A binder for this site has to cover greasy side chains that lie among charged and polar ones, burying the former without leaving the latter short of partners. The target is a lantibiotic transport ATP-binding protein from Streptomyces iranensis, possibly just one domain of it.

Target sequence: MLPGRTARHHLLALAACNGIPRGRVAEVLAEVGLESVARRRAGTYSLGMRQRLGIAAALLGHPPVLVFDEPLNGLDPASAADG

The starting design is a 65-residue minibinder with two helices joined by a loop: SRRAARRRLRRLMNTLRSLLALAQRIKRKVRRSRHFPRPVDRFLSRKIRRLQRAMAIVRRLQRAA

Predicted starting complex, target first:
């Protein structure tokens, strides 16, 4: 992950690419409970943080092309999470 | 150790329960929206099903621990 990349930066990039107002980013972060940790770097993402970010991106990405769905098959000991 | 494994499973279950509650709450809000975005509702339904399946797996592992 690039230095400085955070949940906030990720959603801002998606919003910019799809013509979504910046104010929407704050709304979806609050909705999924990531507002207080949105400045944490991507290298520190827990399973819970990644899943919440995916939900936020889906809410943000009302346009059809932004739907994300991270598989949960990585819950067995040998599986890696989708990155 | 077995104690550490049980603690990890408990933490994972707590995370899954929290995510399920969040997804269900947001789905209820989306379903009440006048401009109901079907792709978002479908995404949340799929997420809820996957979370429920994951929780069932974790419960089986907890019983075996």
């Amino acid at each position: 992950m690039l230095p400085g990349r955070t949940a906030r930066h990720h959603l801002l990039a998606l919003a910019a690419c799809n013509g979504i107002p910046r104010g929407r980013v704050a709304e979806v972060l609050a909705e999924v409970g990531l507002e207080s940790v949105a400045r944490r770097r991507a290298g520190t993402y827990s399973l819970g943080m990644r899943q919440r970010l995916g939900i936020a991106a889906a809410l943000l990405g009302h346009p059809p092309v932004l739907v994300f769905d991270e598989p949960l098959n990585g819950l067995d000991p040998a599986s890696a999470a989708d990155g | 150790s077995r104690r550490a494994a049980r603690r990890r499973l408990r933490r994972l279950m707590n995370t899954l329960r929290s995510l399920l509650a969040l997804a269900q709450r947001i789905k209820r809000k989306v379903r009440r929206s006048r401009h109901f975005p079907r792709p978002v509702d479908r995404f949340l339904s799929r997420k809820i099903r996957r979370l429920q399946r994951a929780m069932a797996i974790v419960r089986r592992l907890q019983r075996a621990a």

All structures and effects on binding are computed, not measured, and may be mistaken. Every edit is made to the binder, and each trial is compared with the incumbent, the best design up to that point.

Trial 1 puts arginine in place of Lys29 in the first helix and valine in place of Pro37 in the loop, and is predicted to weaken binding. Arg29 keeps the salt bridge to the target's Glu31 but loses lysine's packing against it, and Val37 gives up proline's contact with target His62. The binder shifts, and its Arg25 also lets go of Glu31. Both edits are dropped.

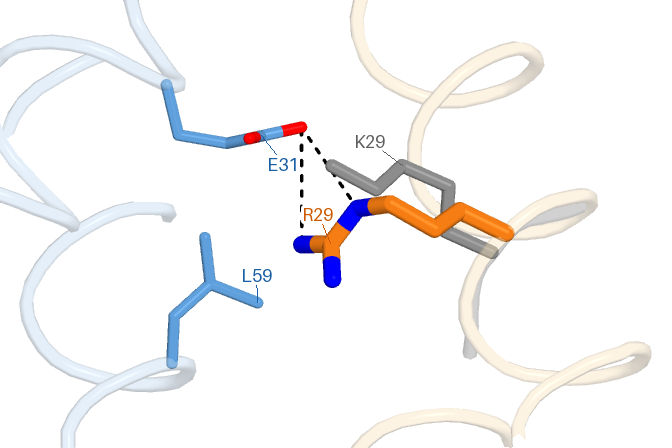
Arginine in place of Lys29 near target Glu31 and Leu59, with the old side chain gray, the new one orange and target residues blue. Each close-up shows one of several predicted models, with close polar atoms joined by dashes; the text counts only contacts that most of the models share.

Trial 2 introduces tyrosine in place of Leu22 in the first helix and valine in place of Ala54 in the second. The modelled interface deteriorates sharply, with no reliable pose. Leu22 rests on the target's Val32 and Arg52, and Ala54 on its Leu75. Both replacements are bulkier, so crowding is plausible at either spot.

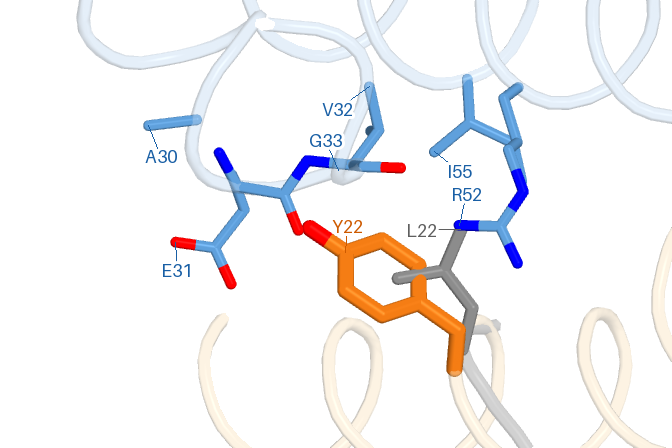
Tyrosine in place of Leu22, with target Val32, Arg52 and Ile55.

With proline in place of Leu19 and glutamate in place of Arg46, trial 3 is predicted to bind far more weakly, and cannot be placed with confidence. Leu19 lies against the target's Gly48 and Gln51, while Arg46, in the second helix, has no lasting partner. Proline is the likelier culprit, since it removes that packing and lacks the backbone NH needed midway along a helix.

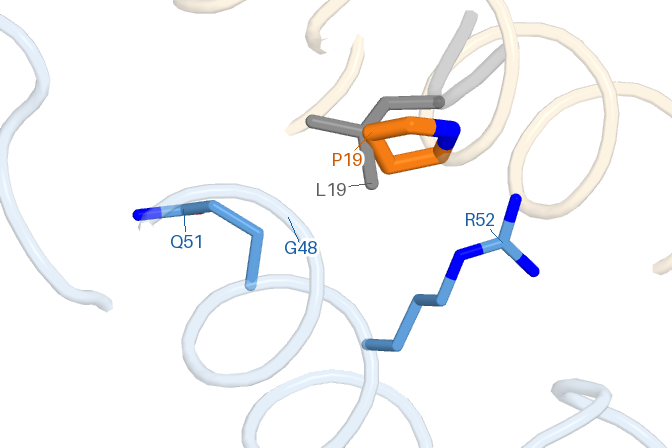
Proline in place of Leu19, with target Gly48, Gln51 and Arg52.

Trial 4 combines tyrosine in place of Phe36 in the loop with glutamate in place of Ile57 in the second helix, and is predicted to strengthen binding. Neither old residue touches the target steadily. Tyr36 now leans on target Leu59 and Glu57 on target Leu75, presumably through its methylene groups. Either contact could account for the gain, and this design becomes the incumbent.

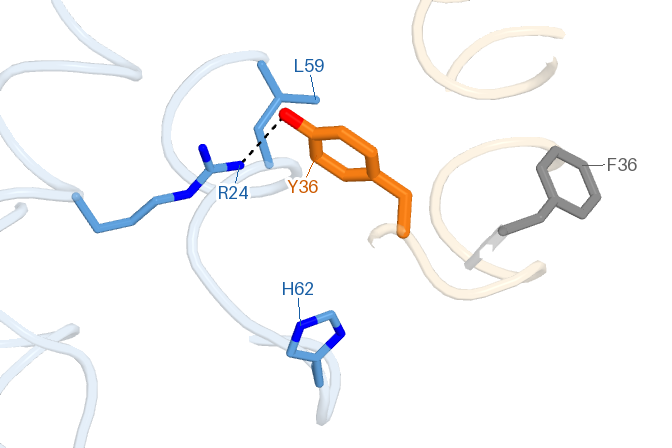
Tyrosine in place of Phe36, with target Arg24, Leu59 and His62.

In trial 5, glutamate in place of Ser18 and lysine in place of Arg25, both in the first helix, leave predicted binding about the same. Glu18 turns serine's hydrogen bond with target Arg52 into a salt bridge, while Lys25 loses arginine's salt bridge with target Glu31. The effects may cancel, or both may be small. The incumbent stays.

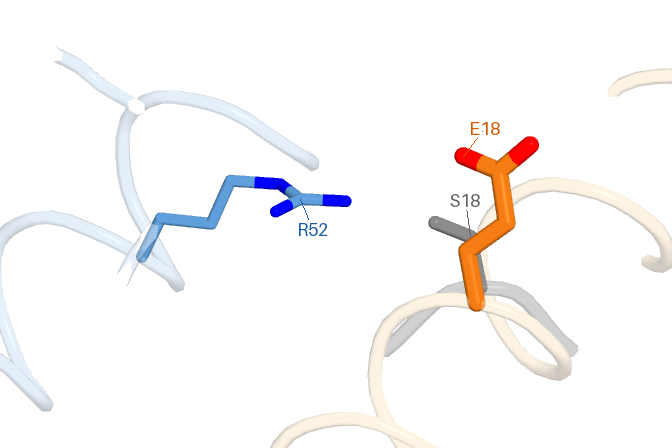
Glutamate in place of Ser18, with target Arg52.

Trial 6 has leucine in place of Ile26 in the first helix and threonine in place of Ser45 in the second. The modelled interface improves, and both edits are carried forward. The contacts do not show why: leucine covers the target's Glu31 and Leu59 just as isoleucine does, and neither residue at 45 engages the target.

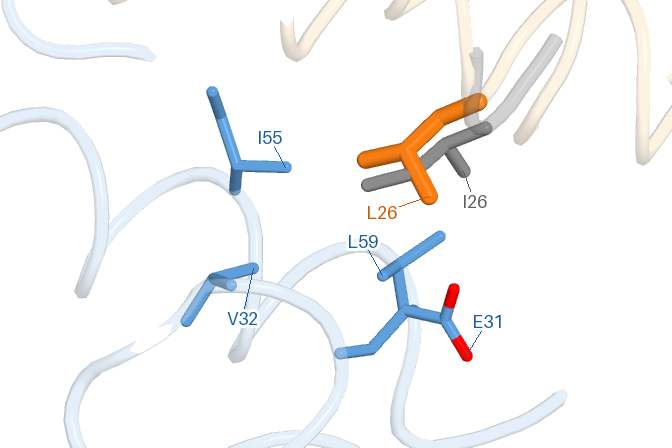
Leucine in place of Ile26, with target Glu31, Val32, Ile55 and Leu59.

Trial 7 alters the first helix with alanine in place of Arg6, threonine in place of Leu12 and isoleucine in place of Leu26. The set is predicted to impair binding and is discarded. Position 6 has no steady partner either way, and position 26 keeps its neighbours. Thr12, however, only grazes the target's Leu75, which Leu12 packs against, suggesting that a short polar residue covers this greasy spot poorly.

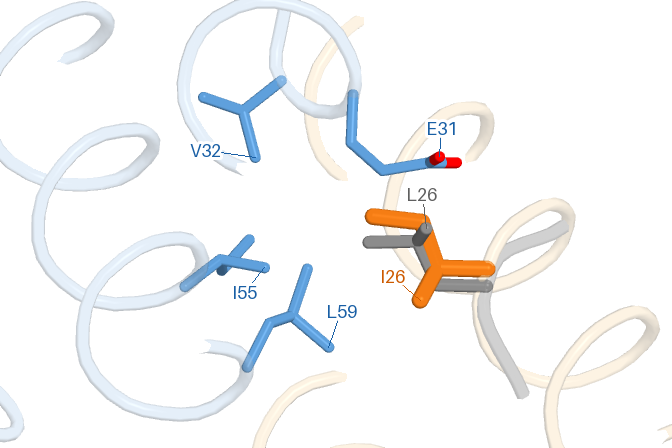
Isoleucine in place of Leu26, with target Glu31, Val32, Ile55 and Leu59.

Trial 8 pairs isoleucine in place of Leu26 with glutamate in place of Arg50 in the second helix. Predicted binding is essentially unchanged, so the incumbent remains. Ile26 packs as leucine does. Glu50 loses arginine's glancing contacts with target Asp69, Pro71 and Leu72, and the binder's Leu61 leaves target Pro77. Evidently Arg50 is dispensable, and any preference for leucine at 26 is modest.

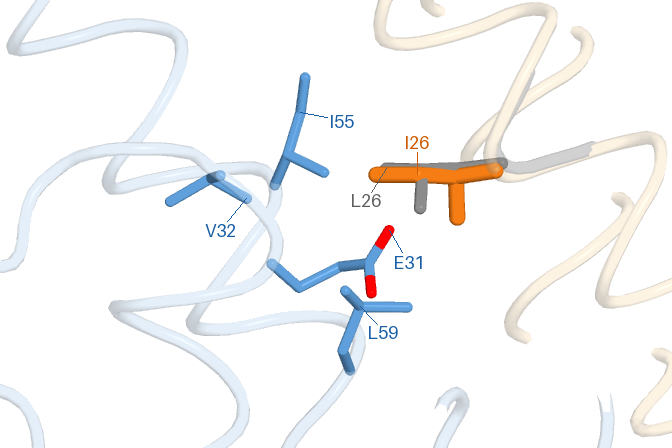
Isoleucine in place of Leu26, with target Glu31, Val32, Ile55 and Leu59.

Serine in place of Leu9 and histidine in place of Phe43 make up trial 9, which is predicted to destabilize the complex severely. No dependable pose emerges. In the incumbent, Leu9 in the first helix covers target Pro77, and Phe43 in the second sits among target Ile55, Ala58, Val67 and Asp69. A smaller, more polar ring probably suits that largely hydrophobic patch badly, though serine may contribute.

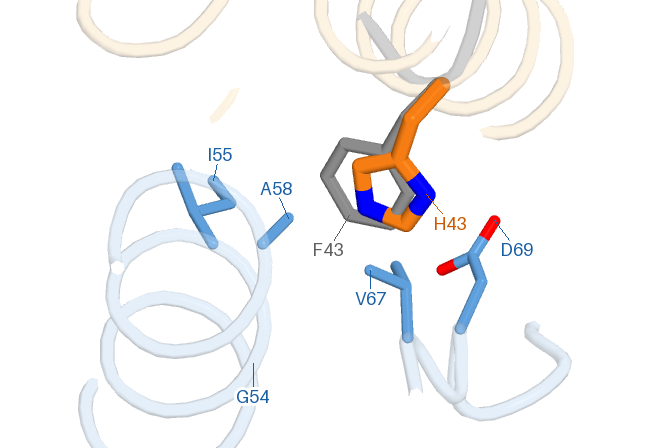
Histidine in place of Phe43, with target Ile55, Ala58, Val67 and Asp69.

Trial 10 changes the second helix with asparagine in place of Phe43, valine in place of Leu51 and phenylalanine in place of Leu61. Binding is predicted to weaken greatly, and the pose is again uncertain. Besides removing the ring at 43, the edits shorten the residue that covers target Leu72 and enlarge the one on target Pro77. A polar residue at 43 is the common thread with trial 9, but is not tested alone.

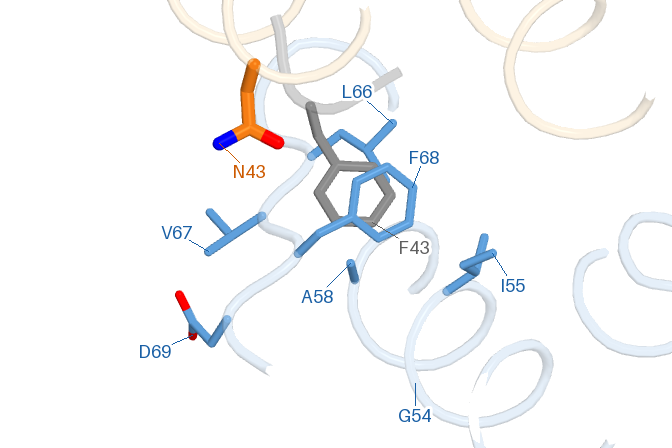
Asparagine in place of Phe43, with target Ile55, Ala58, Val67 and Asp69.

For trial 11, with phenylalanine in place of Arg8, asparagine in place of Arg46 and asparagine in place of Arg50, the modelled interface deteriorates badly. Arg8, early in the first helix, packs against target Ala81, whereas Phe8 just brushes Ala80. Asn46 loses the salt bridge that Arg46 by now makes with target Asp69, Asn50 skims target Leu72, and the binder's Leu61 leaves target Pro77. The losses may add up, with no single cause evident.

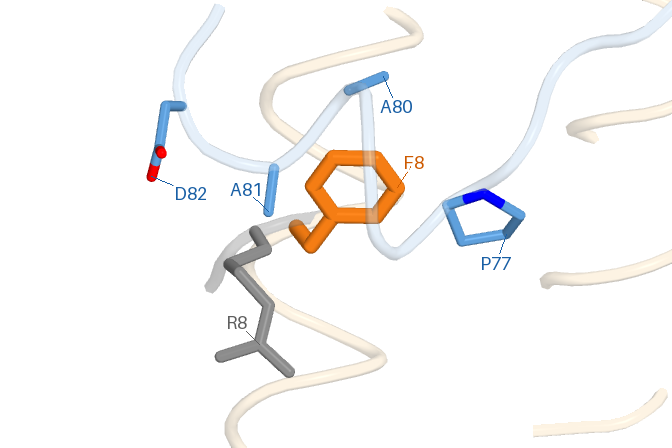
Phenylalanine in place of Arg8, with target Pro77, Ala80 and Ala81.

Trial 12 uses isoleucine in place of Leu26, methionine in place of Lys29 and glutamine in place of Arg50. It is predicted to bind about as tightly as the incumbent and is not adopted. Ile26 keeps its packing and Gln50 stays marginal, while the binder's Lys47 gains a hydrogen bond to the backbone of target Glu70. Met29 lies against target Glu31 without a salt bridge, hinting that packing there may matter more than charge.

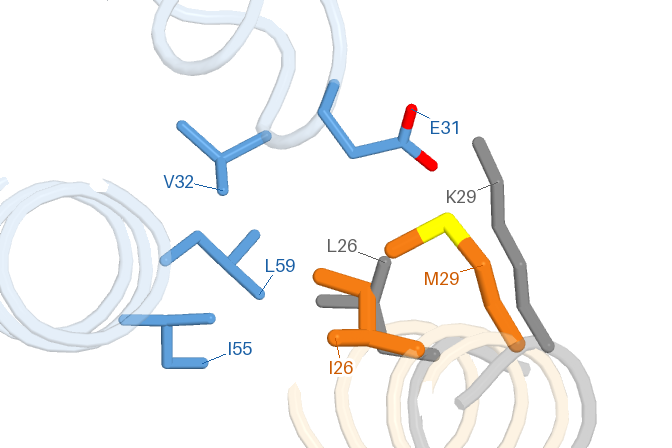
Isoleucine in place of Leu26 and methionine in place of Lys29, with target Glu31, Val32 and Leu59.

Trial 13 places isoleucine in place of Leu12, asparagine in place of Thr15 and alanine in place of Ser18 along the first helix. It is predicted to impair binding heavily and yields no trustworthy pose. The original residues pack against target Leu75, graze Gly48 and hydrogen-bond to Arg52, respectively. Alanine cannot make that bond, and isoleucine's branch near the backbone may fit less well, but the effects cannot be separated.

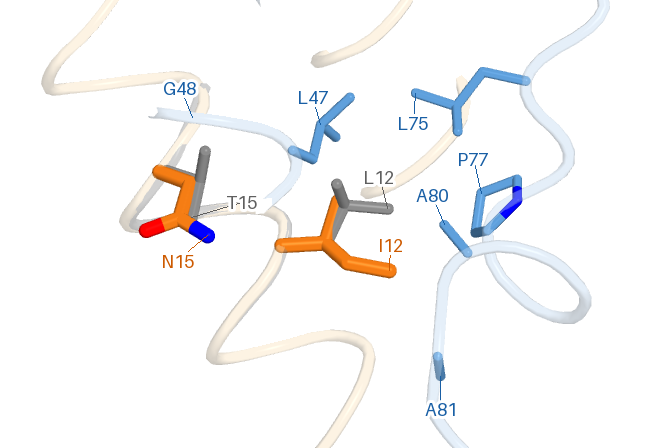
Isoleucine in place of Leu12 and asparagine in place of Thr15, with target Gly48 and Leu75.

Arginine in place of Lys29 and phenylalanine in place of Arg50, in trial 14, are predicted to destabilize the complex greatly. As in trial 1, Arg29 pairs with target Glu31 without packing on it, and the binder moves. Phe50 finds no lasting partner, and the binder's Leu61 comes away from target Pro77. The incumbent is still the design from trial 6.

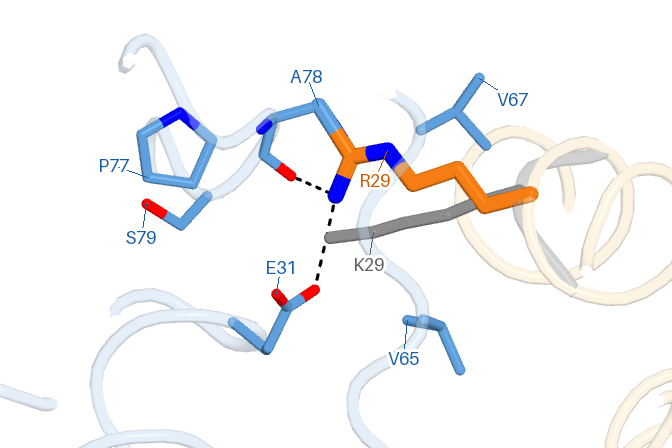
Arginine in place of Lys29, with target Glu31.

Trial 15 brings aspartate in place of Ser18, glutamate in place of Arg50 and tyrosine in place of Leu51. This design is predicted to bind more tightly and takes over as the incumbent. Asp18 has only slight contact with target Arg52, and Glu50 with target Pro71 and Leu72. Tyr51 trades leucine's packing on Leu72 for both packing and a hydrogen bond with the target's Gln51. A ring with a hydroxyl suits an amide partner, making tyrosine the likeliest contributor, although it is not isolated.

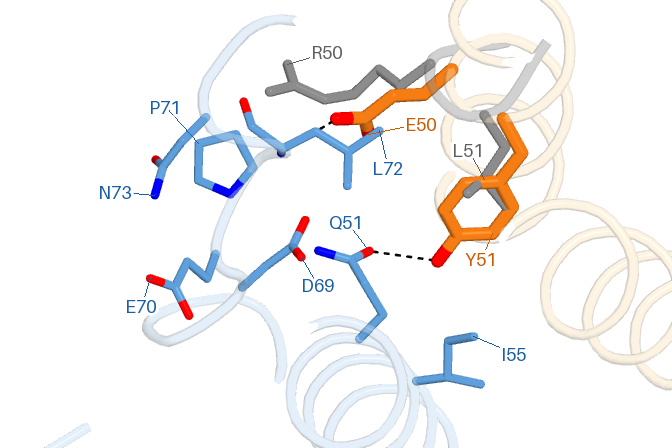
Tyrosine in place of Leu51 and glutamate in place of Arg50, with target Gln51, Pro71 and Leu72.

Trial 16, with arginine in place of Leu9 and aspartate in place of Arg46, makes little difference to predicted binding and is set aside. The pose shifts, Arg9 only skims target Pro77 and Ala78, and Asp46 loses what is now a faint contact with target Leu66. Neither original residue seems essential in this design, which adds to the suspicion on His43 in trial 9.

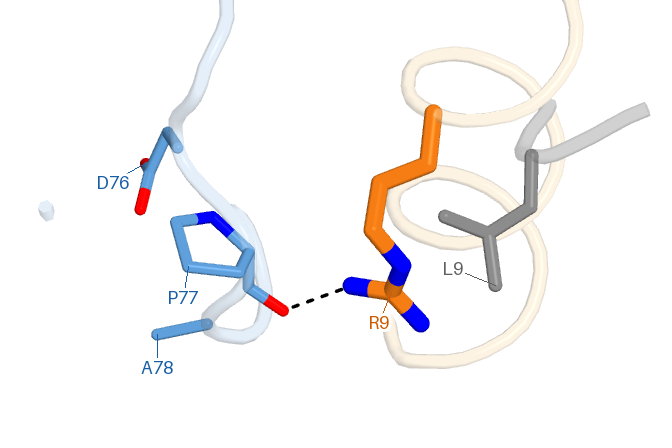
Arginine in place of Leu9, with target Asp76, Pro77 and Ala78.

Trial 17 tries phenylalanine in place of Tyr36 and phenylalanine in place of Lys47, and binding is predicted to weaken. In the incumbent, Tyr36 packs against and hydrogen-bonds to target Arg24, a contact Phe36 loses. Lys47, in the second helix, bonds with the target's Gln51, Asp69 and Glu70 backbone, while Phe47 instead rests on Ile55 and Phe68. The shifted binder gains packing through its Leu22 and Phe43 too, but this apparently does not repay the lost polar bonds.

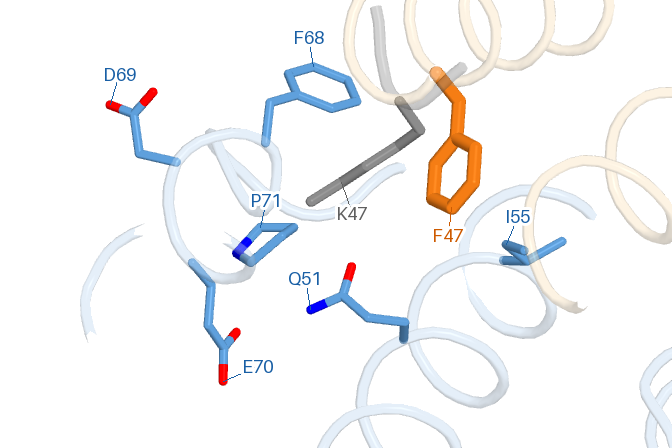
Phenylalanine in place of Lys47, with target Gln51, Ile55, Phe68, Asp69 and Glu70.

With tryptophan in place of Phe43 and isoleucine in place of Glu50, the modelled interface deteriorates in trial 18. Trp43 keeps the target's Ile55 and Ala58 and adds Gly54, but loses Leu66 and Asp69 as the binder moves. Ile50 makes no steady contact. The larger ring may not seat as well as phenylalanine does.

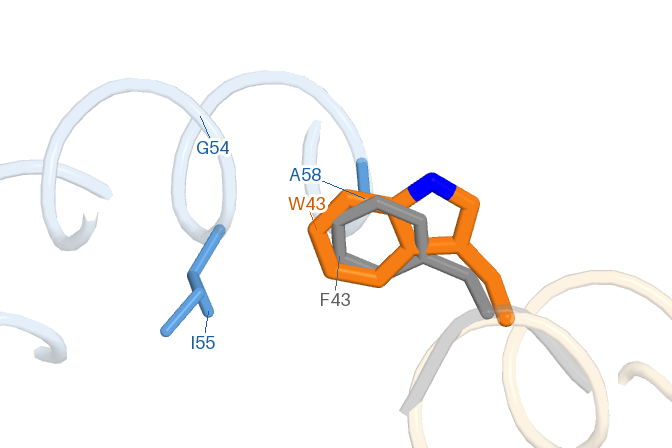
Tryptophan in place of Phe43, with target Gly54, Ile55 and Ala58.

Trial 19 has tyrosine in place of Asp18, leucine in place of Pro37 and leucine in place of Glu50, and is predicted to bind much more weakly. Tyr18 gains packing and a hydrogen bond with target Arg52, and Leu37 presses on target His62, which proline now only grazes. Leu50 has no steady partner. The new contacts do not explain the loss, but the pose shifts, perhaps because the loop no longer has proline's rigidity.

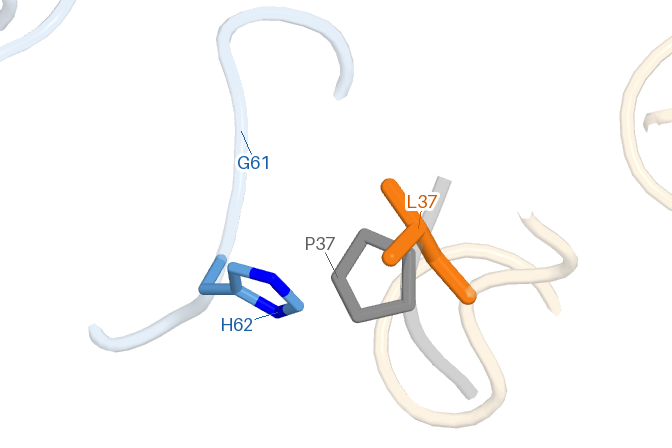
Leucine in place of Pro37, with target Gly61 and His62.

The best design overall comes from trial 15: SRRAARRRLRRLMNTLRDLLALAQRLKRKVRRSRHYPRPVDRFLTRKIREYQRAMAEVRRLQRAA

It carries Asp18, Leu26, Tyr36, Thr45, Glu50, Tyr51 and Glu57 as its edits. Its interface is modelled with confidence, and it is predicted to bind far more tightly than the starting design.

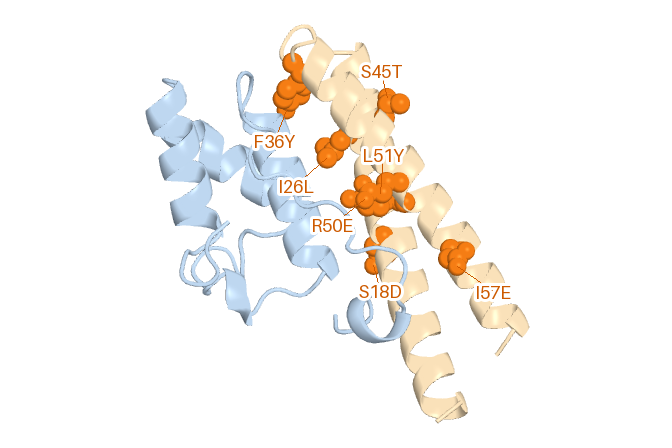
The whole final complex, with the target pale blue, the binder pale orange and side chains that differ from the start as orange spheres.

For this target, the predictions favor an aliphatic face on the binder's first helix: Leu12 against target Ala80, Leu19 against Gly48 and Gln51, Leu22 against Val32 and Arg52, and leucine or isoleucine at 26 against Glu31 and Leu59. Lysine or methionine at 29 lies along target Glu31. In the second helix they favor phenylalanine at 43 over the target's Ile55 and Ala58, and lysine at 47 among its Gln51, Asp69 and Glu70. Tyrosines at 36 and 51 combine packing with hydrogen bonds to target Arg24 and Gln51, and Glu57 rests on target Leu75.

Since edits always come in groups, the warnings are inferences. The predictions disfavor proline within the first helix, threonine or isoleucine at 12, a bulky ring at 22, arginine at 29, replacing Pro37, polar or larger residues at 43, and hydrophobic residues at 47 or 50. They favor keeping a close fit and paired polar groups over simply adding greasy bulk.